Q: How does a binder grip a mostly helical surface where acidic side chains lie beside aliphatic and aromatic ones? Nonpolar groups gain from being covered, while carboxylates need new partners if they lose their water. The target is a bacterial addiction module antidote protein of the HigA family, and the binder is a nanobody.

The target sequence is: MDNLKFTPVHPGEILLEDFLEPMGISQEQLAQDIAVSARRIGEVIRGKRPIAADLSLRLSRYFGLSERFWLNLQARYDLEVEKDRLAERLESEVKVRSIGQMAPMPA

The starting nanobody is: QLQLVESGGGLVQAGGSMRLSCAASGSISNDLMGWHRQAPGKQRELVAAIGKHIPIYDDSVKGRFTISRDNTKNTVYLQMNSLKVEDTAVYYCARIVSDGGRIGAYWGQGTQVTVSS

Predicted structure:
Amino acid sequence: MDNLKFTPVHPGEILLEDFLEPMGISQEQLAQDIAVSARRIGEVIRGKRPIAADLSLRLSRYFGLSERFWLNLQARYDLEVEKDRLAERLESEVKVRSIGQMAPMPA
Amino acid sequence: QLQLVESGGGLVQAGGSMRLSCAASGSISNDLMGWHRQAPGKQRELVAAIGKHIPIYDDSVKGRFTISRDNTKNTVYLQMNSLKVEDTAVYYCARIVSDGGRIGAYWGQGTQVTVSS
């Protein structure tokens, strides 16, 4: 059995399981209430489409949340997925040129 | 019908910590639960909520407050650290729902939190 590594949760699953289902709001009702297509909502919920800025604004207004709430969830998901794909390649392949570690110029 | 009872409020100095509890009379494992607060002369506002997967925080409390729940005790908690005078309010536990196409809540009675400088 897996050693406690968890698959990142897509923002669409959070929308469905943390908001819509417990509140009793259907995908069709949500789509109508925020003026987007039901197909787009369905694709997001199935994890096939990211939450873009325009949808983040609409969902955040609808639920009374910070306008960045859904974008932040999407960004976190994208980073976790990409970190899993890259594994140790980020450290092995990418050089560091830090502006915070500049050597003194020679006299 | 689900009953919610808050506890843990009181007086605390700025910079201090306090933990609020909300005991539910039945299962809350499938619910969106929240903490809201109302300062004098202001509207009730969301502080934090918790669904099946993630917590949700108002920007004013991120990094200072932590919402959690224990489904075996049907209890939701709000751990409040680094408290500020502006956190002074009545804090309400909520079961957040949609009724008649509007988002609303079933509320507890509230517990007063007073932060002194």

A: Everything said here about structures and binding comes from computational prediction, not measurement. Numbering runs sequentially along each chain, not by an antibody scheme.

At the start, the nanobody's CDR2 residues K52, H53 and I54 make backbone hydrogen bonds to target D18, while I54 and I56 between them cover target I14, F19, F69 and L73. In CDR1, L32 rests against target F19, P22 and M23. In CDR3, S98 meets target M23 and I25, and I103 meets target M23 and F63. Each mutant is compared with the reference, meaning the best design so far.

Q: Is the D99→P mutant predicted to be a stronger binder?

A: Yes, it is predicted to be stronger, and it becomes the reference. Neither aspartate nor proline at this CDR3 position keeps a steady contact with the target, so contacts do not explain the gain. Proline may restrain the loop, or removing a negative charge may help near an acidic site.

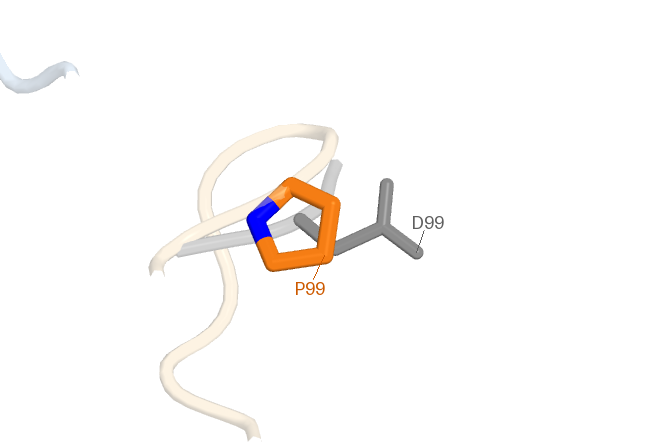
Binder mutation D99→P has its old side chain in gray and its new one in orange, with no target residue, otherwise blue, near enough to draw. Dashes in these pictures mark polar contacts in a single prediction; the text counts only contacts that most of the models share.

Q: Does N30→P + G51→R + I54→L reduce the modelled hold on the target?

A: Yes, the predicted hold is greatly reduced, and the mutations are dropped. In the reference, N30 in CDR1 grazes target P22, and G51 in CDR2 grazes target D18. Binder I54 lies against target I14, F69 and L73 and makes a backbone hydrogen bond to D18. The mutant cannot be placed reliably, so its contacts are unknown. Arginine in place of glycine could crowd CDR2, but the mutations cannot be judged separately.

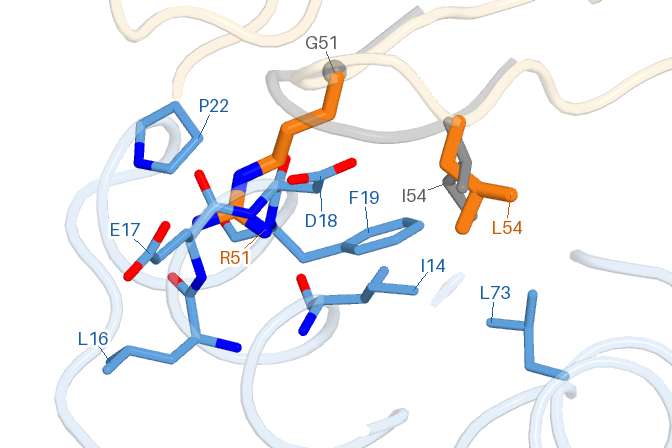
I54→L and G51→R are overlaid on the reference pose, with target residues including I14, D18, F19 and L73.

Q: Is predicted binding lost with S98→R?

A: Yes, it declines sharply in the prediction, so S98 stays. This CDR3 serine sits against target M23 and I25, and its backbone hydrogen bonds to that of M23. With arginine, no dependable bound arrangement emerges. A long, charged side chain probably fits poorly where the loop runs so close to nonpolar residues.

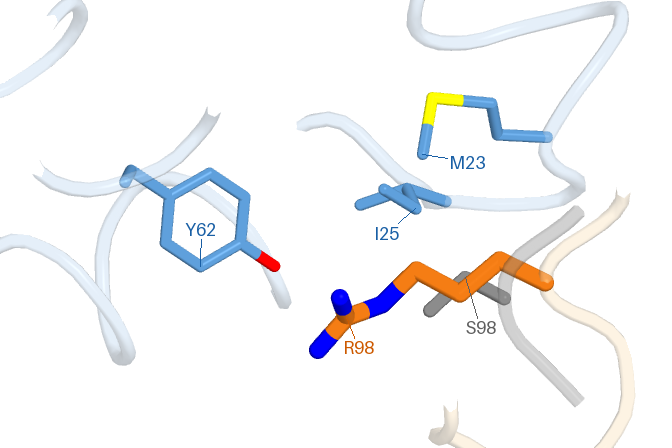
S98→R is shown with target M23, I25 and Y62.

Q: Does V97→A give a stronger binder in the model?

A: No, it is predicted to be much weaker, and the reference stands. V97 in CDR3 only brushes target P22 and M23, yet the alanine mutant has no convincing placement. So light a contact hardly explains the loss. Valine branches at its beta carbon and favors an extended backbone, so it may help shape the loop.

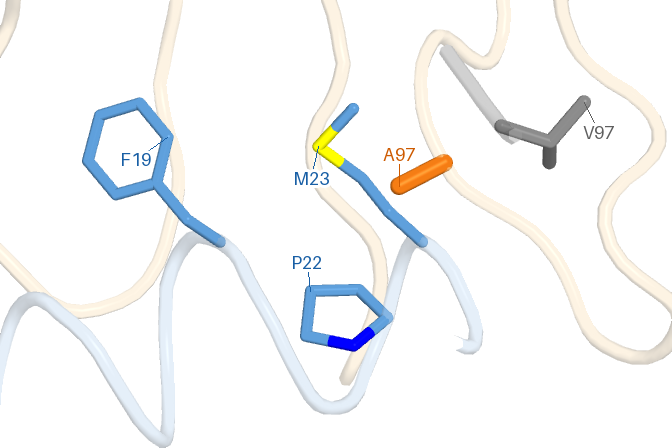
V97→A is overlaid on the reference pose beside target F19, P22 and M23.

Q: Does K52→A + I96→L + S98→I loosen the predicted hold?

A: Yes, the computed hold is far weaker, and none of these is kept. In the reference, binder K52 lies against target E17, forms a salt bridge with it and makes a backbone hydrogen bond to D18. In CDR3, I96 skims target P22 and M23, while S98 meets M23 and I25. The mutant's position is uncertain. Alanine cannot form the salt bridge and isoleucine may crowd position 98, but each mutation's share is unknown.

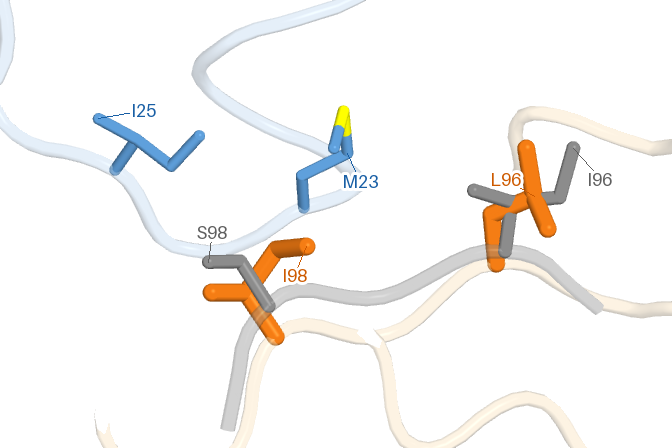
S98→I and I96→L are overlaid on the reference pose near target M23 and I25.

Q: Is modelled binding lost with I96→L alone?

A: Yes, predicted binding declines, so I96 stays. Leucine touches target P22 and M23 as lightly as isoleucine does, leaving no explanation in the contacts. These side chains have the same size and branch at different points, which suggests that shape matters at the base of CDR3.

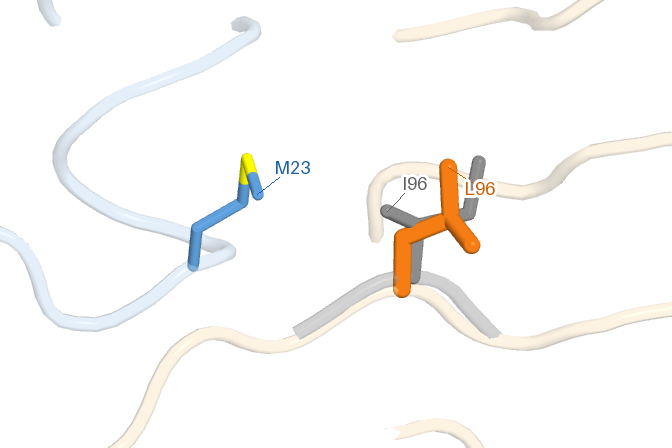
I96→L is shown beside target M23.

Q: Is the S98→P mutant expected to bind more strongly?

A: No, it is expected to bind far more weakly and is set aside. Serine's contacts with target M23 and I25 give way to an uncertain pose. Proline restricts the backbone and lacks an amide hydrogen, so it may distort this stretch. Together with the arginine result, this suggests that position 98 suits a small residue with an ordinary backbone.

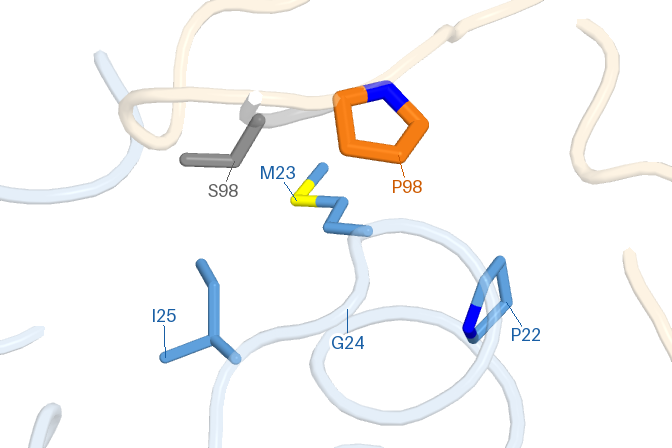
S98→P is shown with target P22, M23, G24 and I25.

Q: Does D31→S reduce how well the modelled binder holds on?

A: No, the predicted hold is about the same, and the reference keeps D31. Either residue at this CDR1 position just grazes target P22. Elsewhere, binder I103 loses its packing against target M23 without evident cost. The charge at position 31 seems to matter little.

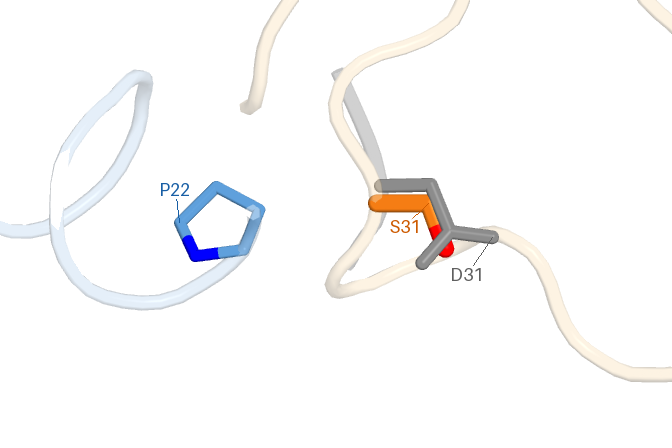
D31→S is shown next to target P22.

Q: Is binding lost in the prediction for I96→S?

A: Yes, predicted binding falls steeply, and isoleucine remains. It has only glancing contact with target P22 and M23, but the serine mutant finds no trustworthy pose. A small polar residue may remove nonpolar support that the nanobody's own loop needs.

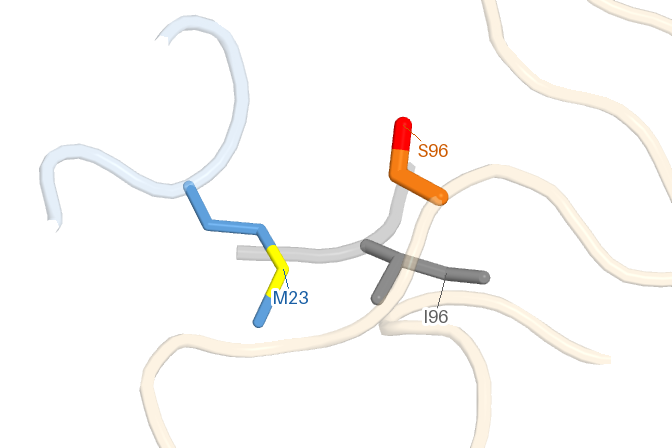
I96→S is shown with target M23.

Q: Is the H53→R mutant a stronger binder by prediction?

A: No, it is predicted to be weaker, so H53 stays. In the reference, this CDR2 histidine nestles against target V9, I14, E17 and D18, with both side-chain and backbone hydrogen bonding to D18. Arginine keeps the backbone bond, lies against target E13, I14 and D18, and forms salt bridges with E13 and E17. However, the packing against V9 and E17 and the side-chain bond to D18 disappear, and binder K52 loses its bridge to E17. The new charge pairs apparently fail to repay what they displace.

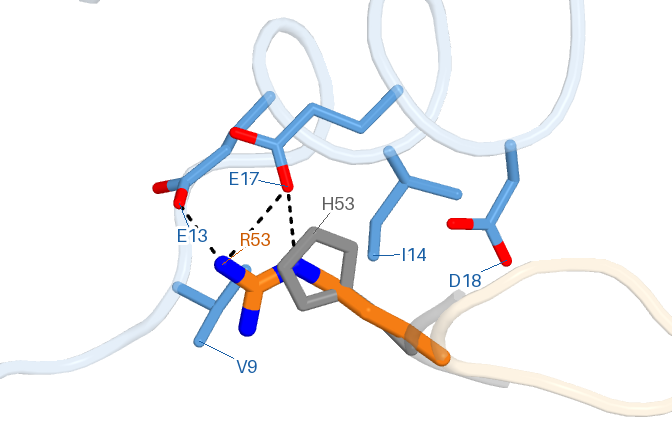
H53→R is shown among target V9, E13, I14, E17 and D18.

Q: Does G101→L weaken the computed hold?

A: No, the predicted hold becomes firmer, and this mutant is the new reference. Glycine at this CDR3 position has no steady target contact, whereas leucine reaches target L65. Binder P99 also settles against target I25, Y62 and F63. In exchange, target M23 loses its packing with binder L32 and its backbone bond with S98, and binder K52 loses its salt bridge to target E17. The added nonpolar contact plausibly outweighs those losses.

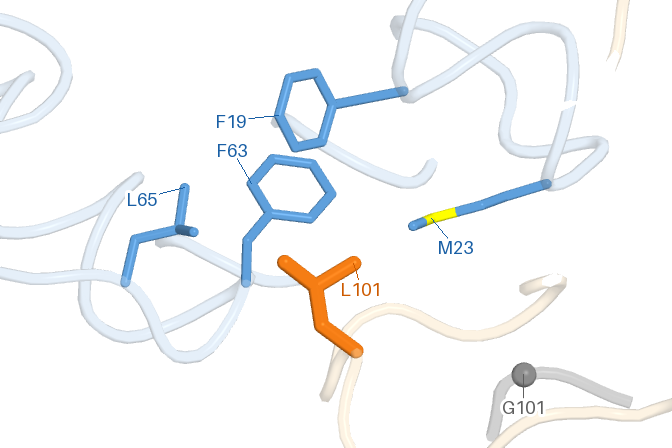
G101→L is shown with the earlier binder overlaid on the new pose, near target F19, M23, F63 and L65.

Q: Is predicted binding lost with L32→V + H53→R + I96→L?

A: Yes, it drops heavily in the model, and the reference is unchanged. Beforehand, binder L32 rests on target P22, and I96 skims P22 and M23. Binder H53 contacts target V9, E13, I14 and D18, with hydrogen bonds to E17 and D18. The mutant has no reliable pose. H53→R and I96→L are each unfavorable alone in an earlier reference, so their costs may combine, while the effect of L32→V is not isolated.

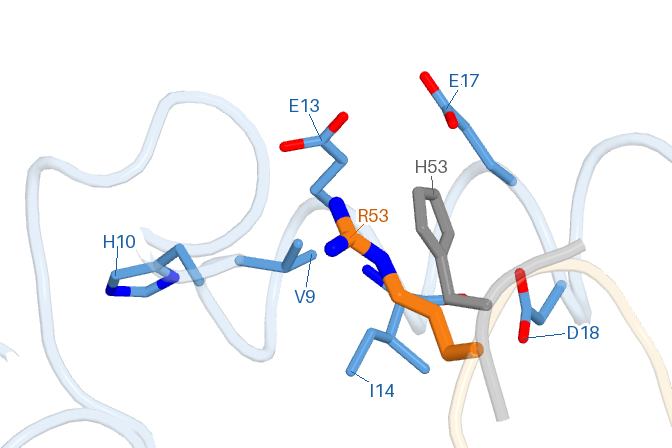
H53→R is overlaid on the reference pose, with target residues including V9, E13, E17 and D18.

Q: Does I96→W make a stronger predicted binder?

A: No, it makes a far weaker one in the prediction and is discarded. Isoleucine's light contact with target P22 and M23 gives way to an unresolved placement. With leucine, serine and tryptophan all faring worse, position 96 appears to need isoleucine's particular size and shape.

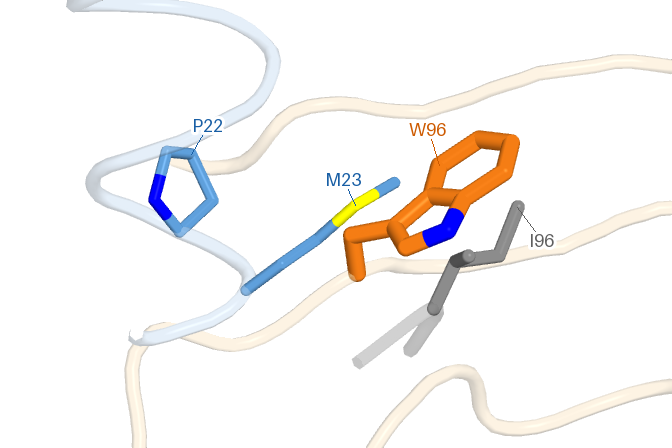
I96→W is shown beside target P22 and M23.

Q: Does S29→I reduce the expected hold?

A: No, the expected hold is essentially unaffected, and S29 stays. Neither residue at this CDR1 position makes lasting contact with the target, so the added nonpolar surface presumably has nothing there to cover.

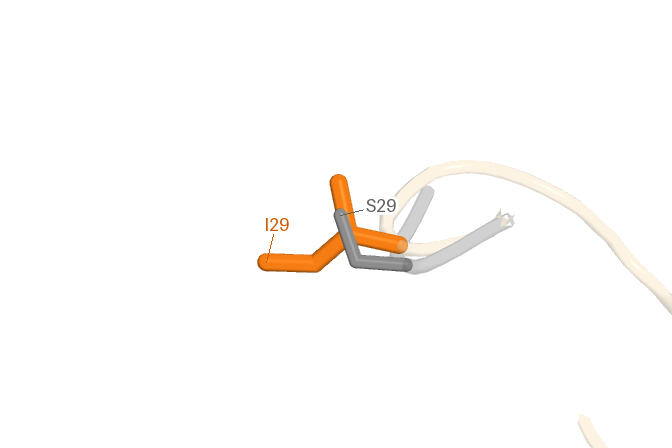
S29→I is shown with no target residue close enough to draw.

Q: Is modelled binding lost with M33→I + I54→V + V97→T?

A: No, predicted binding improves, and all three enter the reference. Position 33 in CDR1 has no steady target contact before or after. In CDR2, V54 keeps the contact with target I14 and the backbone bond to D18, but gives up F69 and L73. In CDR3, T97 brushes target P22 and M23 as valine does, and unlike alanine it retains beta branching. Elsewhere, binder K52 regains its salt bridge with target E17, and binder I56 gains contact with target L65. CDR2 may be seated better, but no single mutation can take the credit.

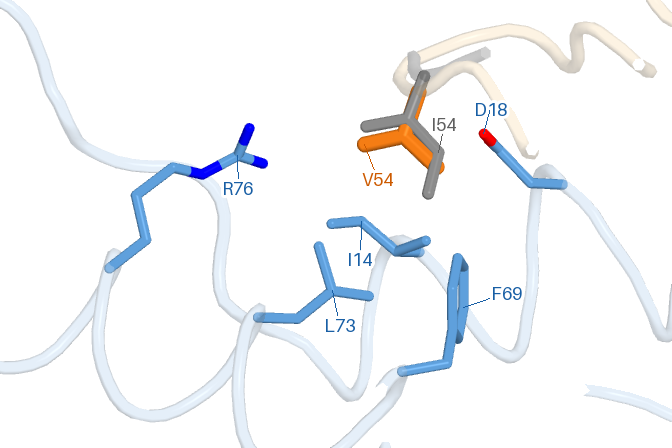
I54→V is shown with target I14, D18, F69, L73 and R76.

Q: Is the R102→S mutant predicted to bind more strongly?

A: No, it is predicted to bind about as well, so R102 stays. Neither side chain at this CDR3 position engages the target steadily, which fits the lack of change.

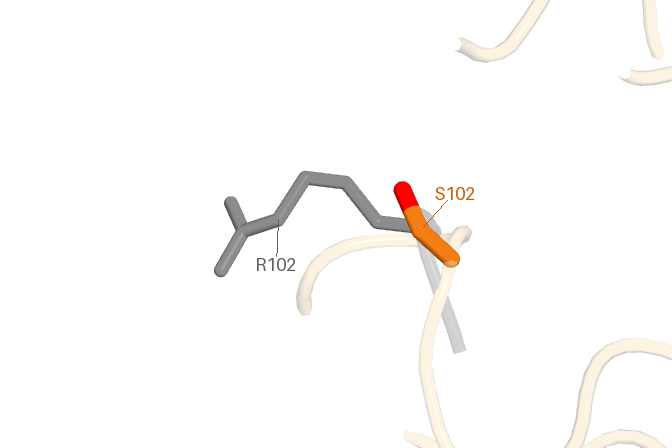
R102→S is shown with no target residue near enough to draw.

Q: Which design is best overall?

A: It carries M33→I + I54→V + V97→T + D99→P + G101→L. It is predicted to bind far better than the start, with a confidently modelled interface.

Its sequence is: QLQLVESGGGLVQAGGSMRLSCAASGSISNDLIGWHRQAPGKQRELVAAIGKHVPIYDDSVKGRFTISRDNTKNTVYLQMNSLKVEDTAVYYCARITSPGLRIGAYWGQGTQVTVSS

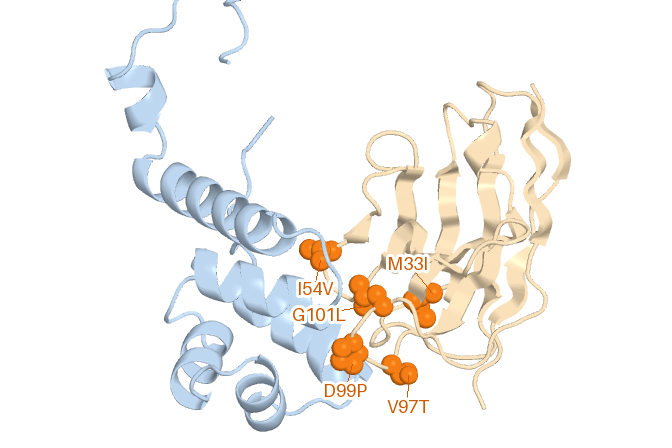
The final complex has the target in pale blue and the binder in pale orange, with side chains that differ from the start as orange spheres.

Q: What does this target want from a binder?

A: At the acidic patch, the predictions favor backbone hydrogen bonds from binder positions 52 to 54 to target D18. Lysine at 52 pairs with target E17, and histidine at 53 hydrogen bonds to E17 while covering V9 and I14. A beta-branched nonpolar residue at 54 also meets target I14.

Across the nonpolar patch, they favor aliphatic side chains: binder L32 on target P22, I56 on target F19, L65 and F69, P99 on target I25 and Y62, and L101 on target L65. Binder G100 adds a hydrogen bond between its backbone and that of target F63.

Behind these contacts, they favor isoleucine at binder position 96, a beta-branched residue at 97 and serine at 98. They disfavor arginine at 53, leucine, serine or tryptophan at 96, alanine at 97, and arginine or proline at 98. Positions 96 and 97 scarcely touch the target, so light contact alone is no sign that a residue is free to change.